# Exploring an antibody interface with a CopG family regulator

The starting design is a 241-residue antibody Fv that sits against the C-terminal strand of its target, a CopG family transcriptional regulator from Microbacteriaceae. Every structure and binding change here is computed, with nothing measured at the bench.

Target sequence: MAETDAPTKKNTGTVRLNVNLNADTANALKHIAEERQISVTEAVRRAVAVYDYIDSESRKGRRIQTSNQDREDIREFVMMG

Starting design: VH: QVQLVQSGAEVKKPGSSVKVSCKASGGSVRQLVLSWVRQAPGQGLEWMGWIVPKGGYTNYAQKFQGRVIITADESSNTAYMELNSLKSEDTAVYYCAKILLEGFFVVPGYIPEIFDIWGQGTMVTVSS VL: DIVLTQTPLSLPVSLGDQASISCRSSQSVLDSNGKNQLHWYLQKPGQSPKLLIYKASNRFSGVPDRFSGSGSGTDFTLKISRVEAEDLGVYFCSQSLSNYPVTFGAGTKLELK

Predicted structure:
Amino acid sequence: MAETDAPTKKNTGTVRLNVNLNADTANALKHIAEERQISVTEAVRRAVAVYDYIDSESRKGRRIQTSNQDREDIREFVMMG
Amino acid sequence: QVQLVQSGAEVKKPGSSVKVSCKASGGSVRQLVLSWVRQAPGQGLEWMGWIVPKGGYTNYAQKFQGRVIITADESSNTAYMELNSLKSEDTAVYYCAKILLEGFFVVPGYIPEIFDIWGQGTMVTVSS
Amino acid sequence: DIVLTQTPLSLPVSLGDQASISCRSSQSVLDSNGKNQLHWYLQKPGQSPKLLIYKASNRFSGVPDRFSGSGSGTDFTLKISRVEAEDLGVYFCSQSLSNYPVTFGAGTKLELK
């Protein structure tokens, strides 16, 4: 977890945040939670952890890529912003 | 708001080359994805190619492959389109256009190109 | 390449008329995310094109609500509920389906009778 201004109250395991999500994002979170058999909160936690890692690596100048199983057909995710 | 300001009109002879600039303001060219589109007088629009300056990716329409070079210079915040071996059929207004970015990343080769901001256009006239 | 066929090529109108412009693609422009990659631009005389509608029906910021887009797959329509003088010009549809080069329709000139 990257350092942030968000509260870090780890002895209780939770911090309440109020956010507004558009329908597409809310539906994606519900879909992830259902498919993975996890809570919406856990889906958010995973999504933020993945974003934070990838964004951090991109800022260091690393390329974010996917490939097929043979490490061919490279596709790069160019982080914008 | 990002703005794109292009270089001025040019008159060229057949066989020569032209290099049109597209200067970004209100944002970094590194944070943009740009396409070049041309329009012959009284004609429709023709896509030429795109550049993703971050990552150094380009793609050119087959018609222009081997004649067009699209580049970006972060230090001057300017993108360029160079068209070589000019013919009279290349007489057109050349536009740079910014792709609408709806997310926080792009995958070069898989970018839905929606042009939300256009430069003012650069008239290139090729005549003998 | 994906060919876009616009009809009509010229559309004479009176101010206040409803106008309807068709764009038909040679293959579906519906992407794997369920989004139609079909967009509409207006080029007023002497100006660069401006984005009006993207992904078939989304009105771009600042575009009046008298403009609307509809359709899916291969058949798309741009409608103007009450034509104003500032709406005159050439309308282009465009497709941006991933892995295909961007193409444009030939344009529809909206002009006064």

Numbering runs sequentially along each chain, without an antibody numbering scheme. Heavy-chain CDR-H3 lies alongside the target, with F104 and V106 making backbone hydrogen bonds to target M80 and V78. Heavy-chain Q31, K54 and Y57 hydrogen-bond to the same stretch, while light-chain K35 forms a salt bridge with target D24.

Each variant is built from, and compared with, the best design so far: the incumbent.

## Heavy-chain Y57R, V107I and P108Y

Y57 hydrogen-bonds to target E76, while V107 and P108 rest against target F77 and V78. Are these mutations bad news for binding?

Result: Yes, the prediction is far worse, and the starting design stays.

The variant cannot be placed reliably on the target, so no contacts reveal which mutation is responsible.

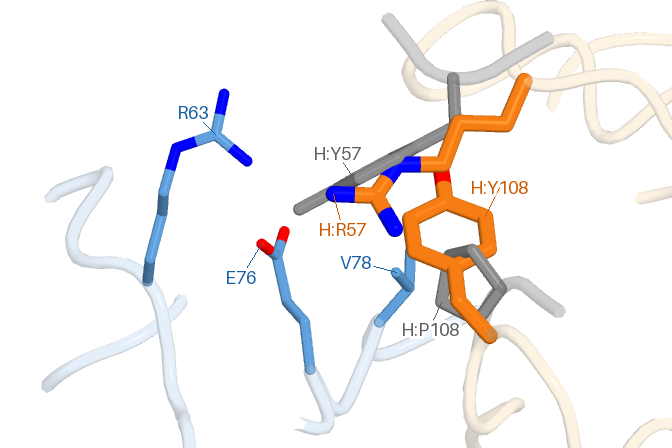
Heavy-chain Y57R and P108Y, old side chains gray and new ones orange, with target R63, E76 and V78 in blue. Only one of the repeated predictions is pictured each time, with dashes for its possible hydrogen bonds; the text follows the consensus of the predictions, so the two can differ.

## Heavy-chain L101V, F104G and P108T

L101 touches target M80, F104's ring meets target Y51 and M79, and P108 contacts target V78. What is the verdict: help, hindrance or neither?

Result: A predicted help. All three mutations carry forward.

V101 still touches target M80, and G104 keeps the backbone bond despite losing the ring. T108 hydrogen-bonds to target E76's backbone. Heavy-chain Y57 gains a bond to target R63, while V106 loses touch with target M80. Threonine has the backbone NH that proline lacks and plausibly extends the strand pairing, though its effect is not isolated.

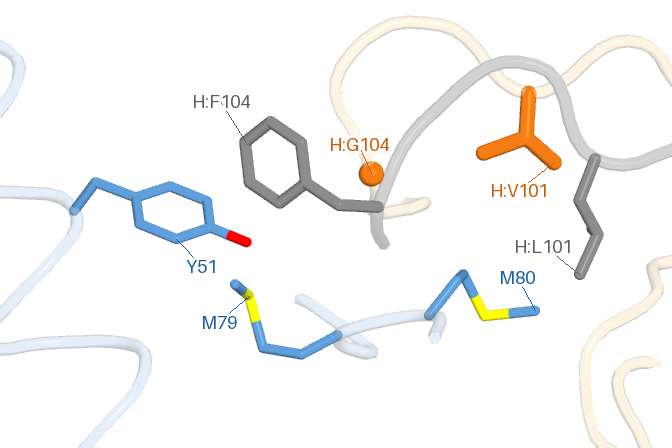
Heavy-chain F104G and L101V with target Y51, M79 and M80.

## Heavy-chain F105H and light-chain N58E

F105 nestles against target F77 and M79, and N58 grazes target D24. Which bin fits: stronger binder, weaker binder or no change?

Result: A much weaker binder, by prediction. The incumbent stays.

No dependable binding arrangement emerges. Polar histidine may suit those greasy neighbors poorly, and glutamate could repel target D24.

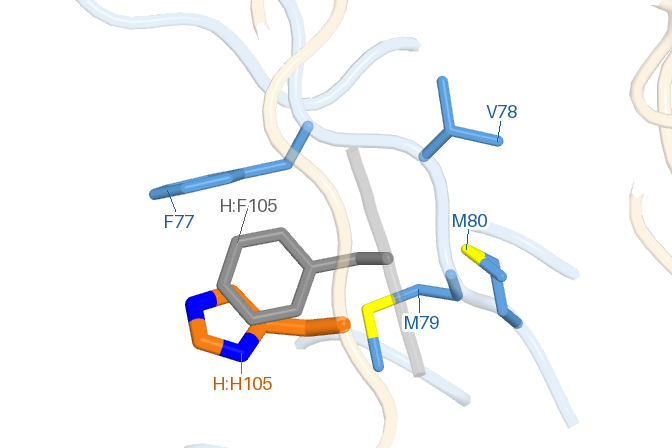
Heavy-chain F105H beside target F77 through M80.

## Heavy-chain V52I and G103L

V52 leans on target V78, and G103 brushes target Y51. Is this pair beneficial, detrimental or neutral?

Result: Beneficial, as modelled. Both mutations join the incumbent.

I52 still meets target V78, L103 finds no lasting partner, and heavy-chain Q31 stops resting against target G81. Isoleucine's extra carbon might improve the fit, but the contacts do not clearly explain the gain.

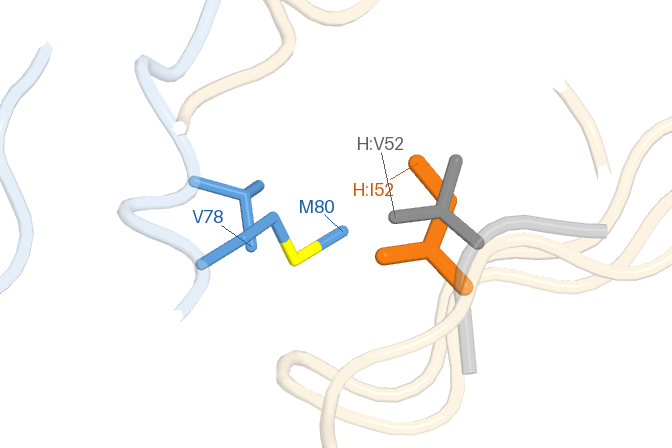
Heavy-chain V52I with target V78 and M80.

## Heavy-chain K54L and V106Y

Both original residues touch target V78, and K54 also hydrogen-bonds to target M79's backbone. Does changing them spell bad news?

Result: Yes, predicted binding worsens, so neither is kept.

Y106 retains its backbone bond and reaches target M80, but L54 loses lysine's hydrogen bond. Heavy-chain Y57 also loses its bonds to target R63 and E76, and I52 leaves target V78. The added packing probably cannot repay those losses.

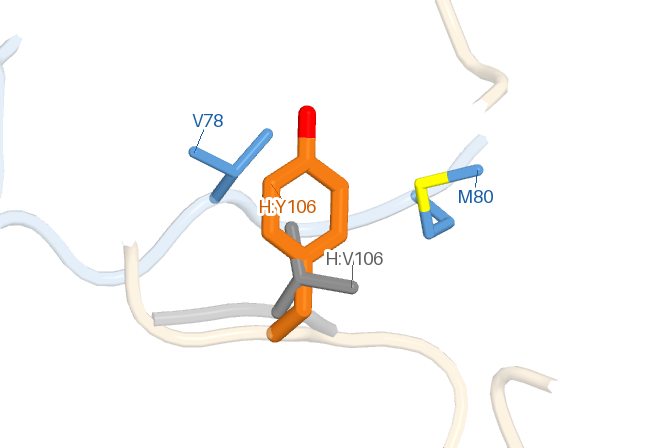
Heavy-chain V106Y with target V78 and M80.

## Heavy-chain F105Y, V106G and T108R

F105 contacts target F77 and M79, while V106 and T108 pair with the backbone of target V78 and E76. Do the mutations help, hinder or do neither?

Result: A large predicted hindrance. The incumbent holds.

The complex is too uncertain to read. Glycine removes a packing side chain and adds flexibility, which could loosen the pairing, although either other mutation may contribute.

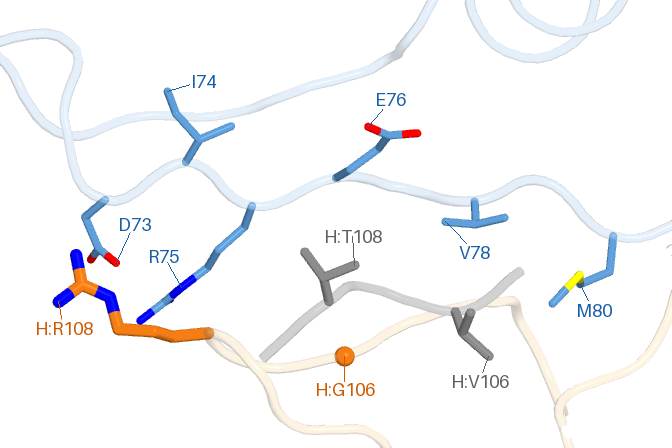
Heavy-chain T108R and V106G, overlaid on the incumbent's pose, with target R75, E76, V78 and M80.

## Heavy-chain G104P and F105M

G104 bonds to target M80's backbone, and F105 lies against target F77 and M79. Stronger binder, weaker binder or no change?

Result: Computed binding is far weaker, and both mutations are dropped.

P104 adds a backbone bond to target G81, and M105 adds contact with target Y51, while heavy-chain Q31 loses its bond to target G81. These mostly enriched contacts do not explain the fall. Proline's rigidity or the missing aromatic ring may matter.

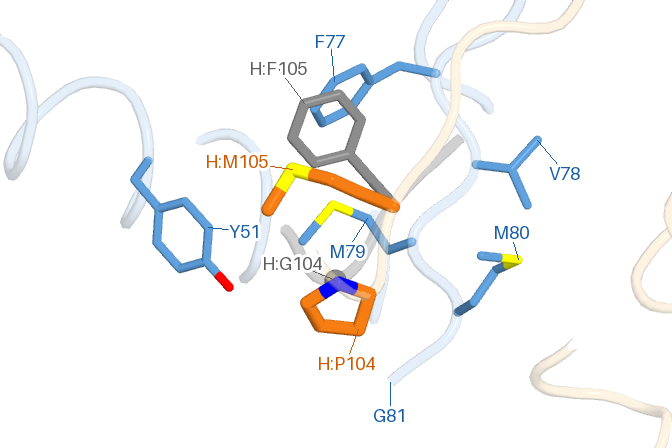
Heavy-chain F105M and G104P with target Y51 and F77 through G81.

## Heavy-chain L32M and V107Y

L32 skims target M80, and V107 touches target F77. Which label applies: beneficial, detrimental or neutral?

Result: Beneficial in the prediction. This variant becomes the incumbent.

Y107 spreads across target T66, R75, E76 and F77 and hydrogen-bonds to T66, though heavy-chain Y110 lets go of target R75. M32 remains peripheral. Tyrosine's broad ring and hydroxyl are the likelier explanation, but neither mutation is tested alone.

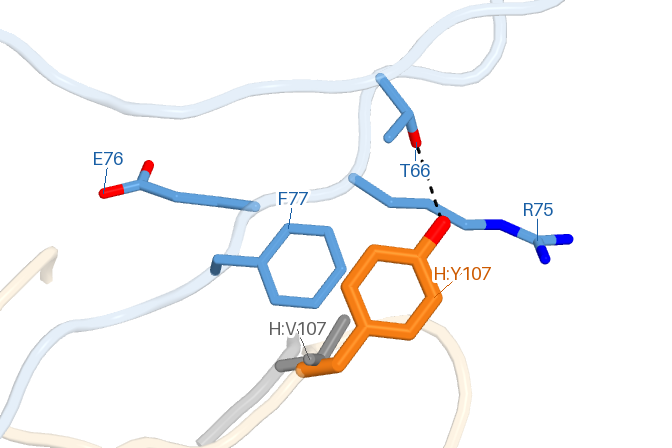
Heavy-chain V107Y with target T66, R75, E76 and F77.

## Heavy-chain S28T and P112N, and light-chain V102A

None of the original residues holds a persistent target contact. Is replacing them bad news?

Result: No, neither good nor bad for predicted binding. The incumbent stays.

The replacements also make no lasting contact, which probably explains the indifference.

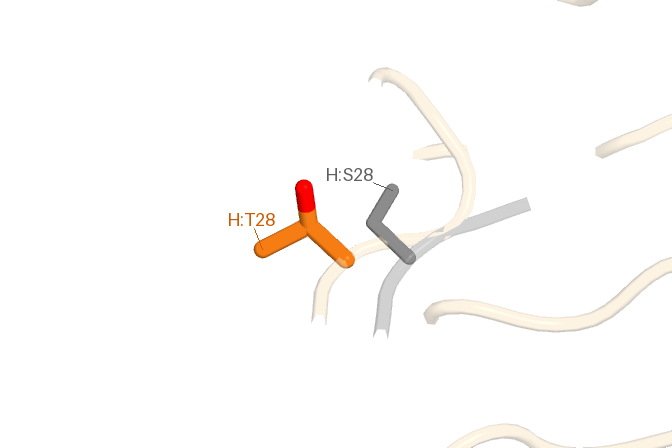
Heavy-chain S28T, with no target residue near enough to draw.

## Heavy-chain R30N and light-chain K35N

R30 has no regular target partner, and K35 now rests against target D24. Help, hindrance or neither?

Result: Neither, really, in the prediction. The mutations are not kept.

N30 stays unengaged, and N35 only grazes target D24, suggesting that the lysine contact contributes little.

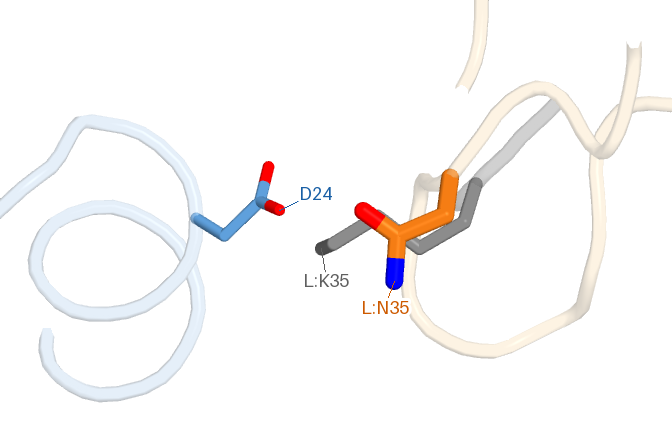
Light-chain K35N with target D24.

## Heavy-chain Y57H and light-chain K35N

Y57 hydrogen-bonds to target R63 and E76 and touches target V78, while K35 meets target D24. Where does this variant belong: stronger, weaker or unchanged?

Result: Modelled binding is about unchanged, and the incumbent remains.

H57 keeps its bond and packing with target E76 but gives up the other partners. N35 again just brushes target D24. The E76 interaction may therefore be the useful part of position 57.

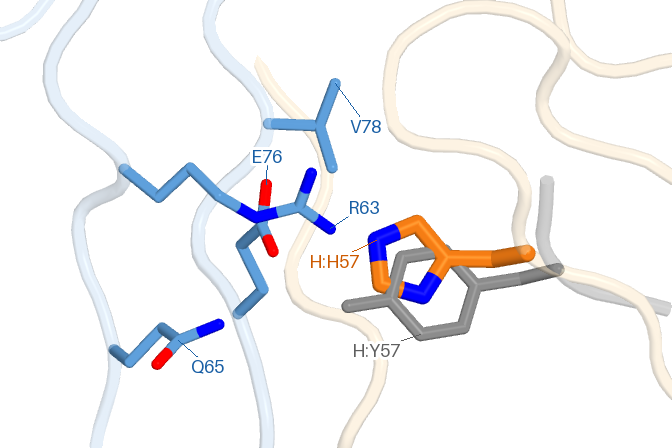
Heavy-chain Y57H with target R63, Q65, E76 and V78.

## Heavy-chain I52F, V106Q and G109D

I52 touches target V78, V106 now contacts both V78 and M80, and G109 skims target R75. Beneficial, detrimental or neutral?

Result: Strongly detrimental, as computed. Nothing carries forward.

No trustworthy pose is found. Bulkier phenylalanine and polar glutamine might both disturb the nonpolar fit around target V78.

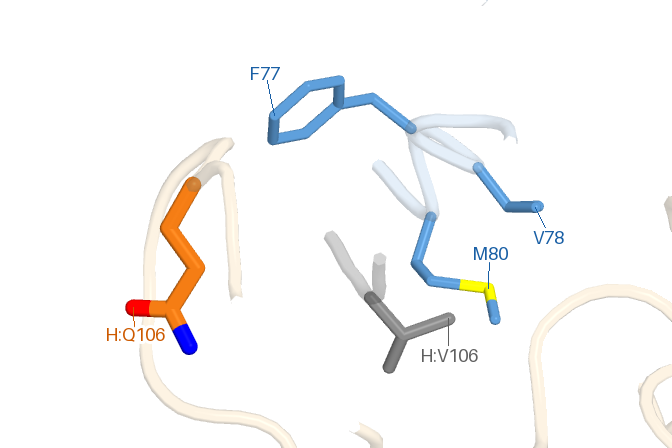
Heavy-chain V106Q, overlaid on the incumbent's pose, with target F77, V78 and M80.

## Heavy-chain K54S, F105W and T108R

K54 and T108 bond to the target backbone at M79 and E76, and F105 sits against target F77 and M79. Is this trio bad news?

Result: Yes, very bad news for predicted binding. The incumbent stands.

The variant's placement is uncertain. Serine may be too short to replace lysine's bond, while tryptophan and arginine could crowd the strand.

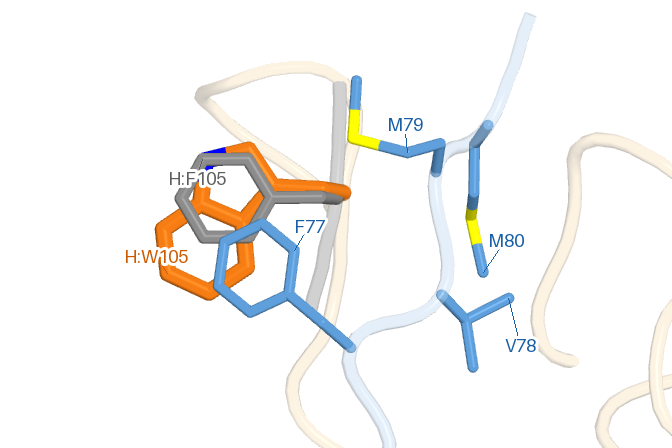
Heavy-chain F105W beside target F77 through M80.

## Heavy-chain Y107A, and light-chain K35H and K55G

Y107 covers target T66 and R75 through F77. K35 touches target D24, which K55 only brushes. Are the mutations a help, a hindrance or neither?

Result: A major hindrance in the prediction, so none is kept.

No reliable complex forms in the model. Losing tyrosine's broad contact is a plausible cause, especially as light-chain position 35 tolerates asparagine, but the effects are not separated.

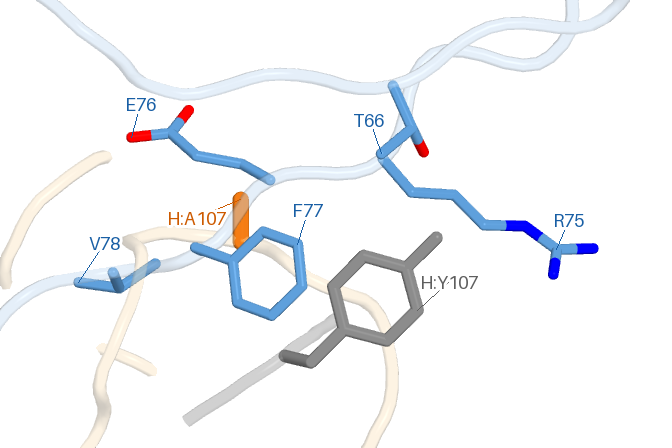
Heavy-chain Y107A, overlaid on the incumbent's pose, with target T66 and R75 through V78.

## Heavy-chain I52L, G55L and V106P

I52 touches target V78, V106 pairs with that residue's backbone, and G55 grazes target R63. Stronger binder, weaker binder or no change?

Result: A far weaker predicted binder. The incumbent is retained.

The pose is unresolved. Proline cannot donate a backbone hydrogen bond and may interrupt the pairing, though the leucines could also interfere.

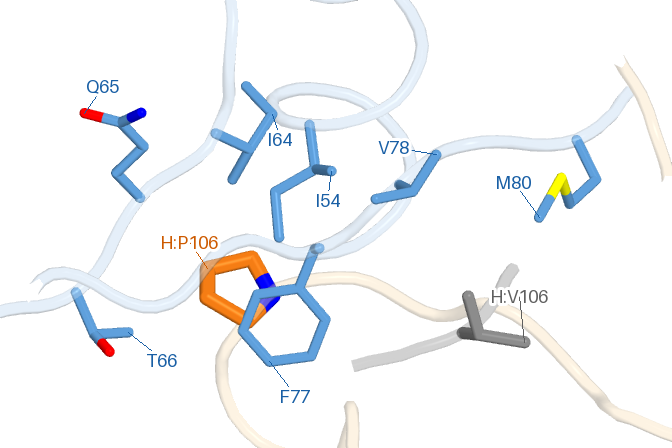
Heavy-chain V106P, overlaid on the incumbent's pose, with target residues including T66, F77, V78 and M80.

## The final design

The overall best carries heavy-chain L32M, V52I, L101V, G103L, F104G, V107Y and P108T. Its predicted binding is far better than the starting design's, with moderate confidence in the interface.

Final sequence: VH: QVQLVQSGAEVKKPGSSVKVSCKASGGSVRQMVLSWVRQAPGQGLEWMGWIIPKGGYTNYAQKFQGRVIITADESSNTAYMELNSLKSEDTAVYYCAKILVELGFVYTGYIPEIFDIWGQGTMVTVSS VL: DIVLTQTPLSLPVSLGDQASISCRSSQSVLDSNGKNQLHWYLQKPGQSPKLLIYKASNRFSGVPDRFSGSGSGTDFTLKISRVEAEDLGVYFCSQSLSNYPVTFGAGTKLELK

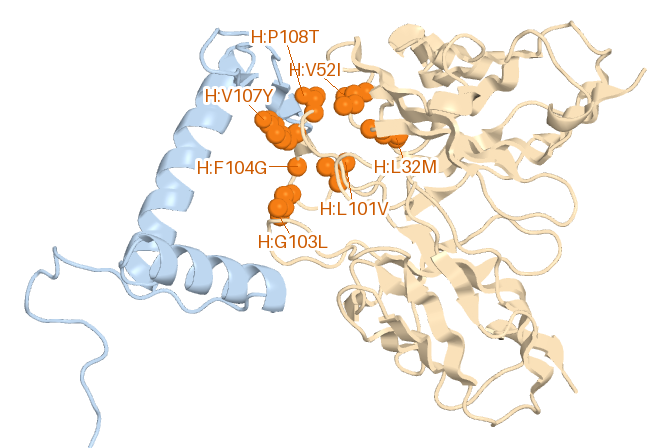
The final complex, target pale blue and binder pale orange, with side chains that differ from the start as orange spheres.

## What this target wants

The predictions favor a heavy-chain CDR-H3 that pairs with the target backbone, through G104, V106 and T108 against target M80, V78 and E76. Between those anchors, they favor phenylalanine at 105 against target F77 and M79, and tyrosine at 107 reaching target T66. Compact nonpolar heavy-chain residues at 52, 101 and 106 cover target V78 and M80. Heavy-chain K54 bonds to target M79's backbone, and either tyrosine or histidine at 57 serves target E76.

The predictions disfavor every tested variant that replaces heavy-chain K54, F105 or V106, puts proline at 104 or alanine at 107, or adds a bulky residue at 108. Because those mutations all come with others, these are cautions rather than isolated effects. Light-chain position 35 and the tested sites away from the interface appear more forgiving.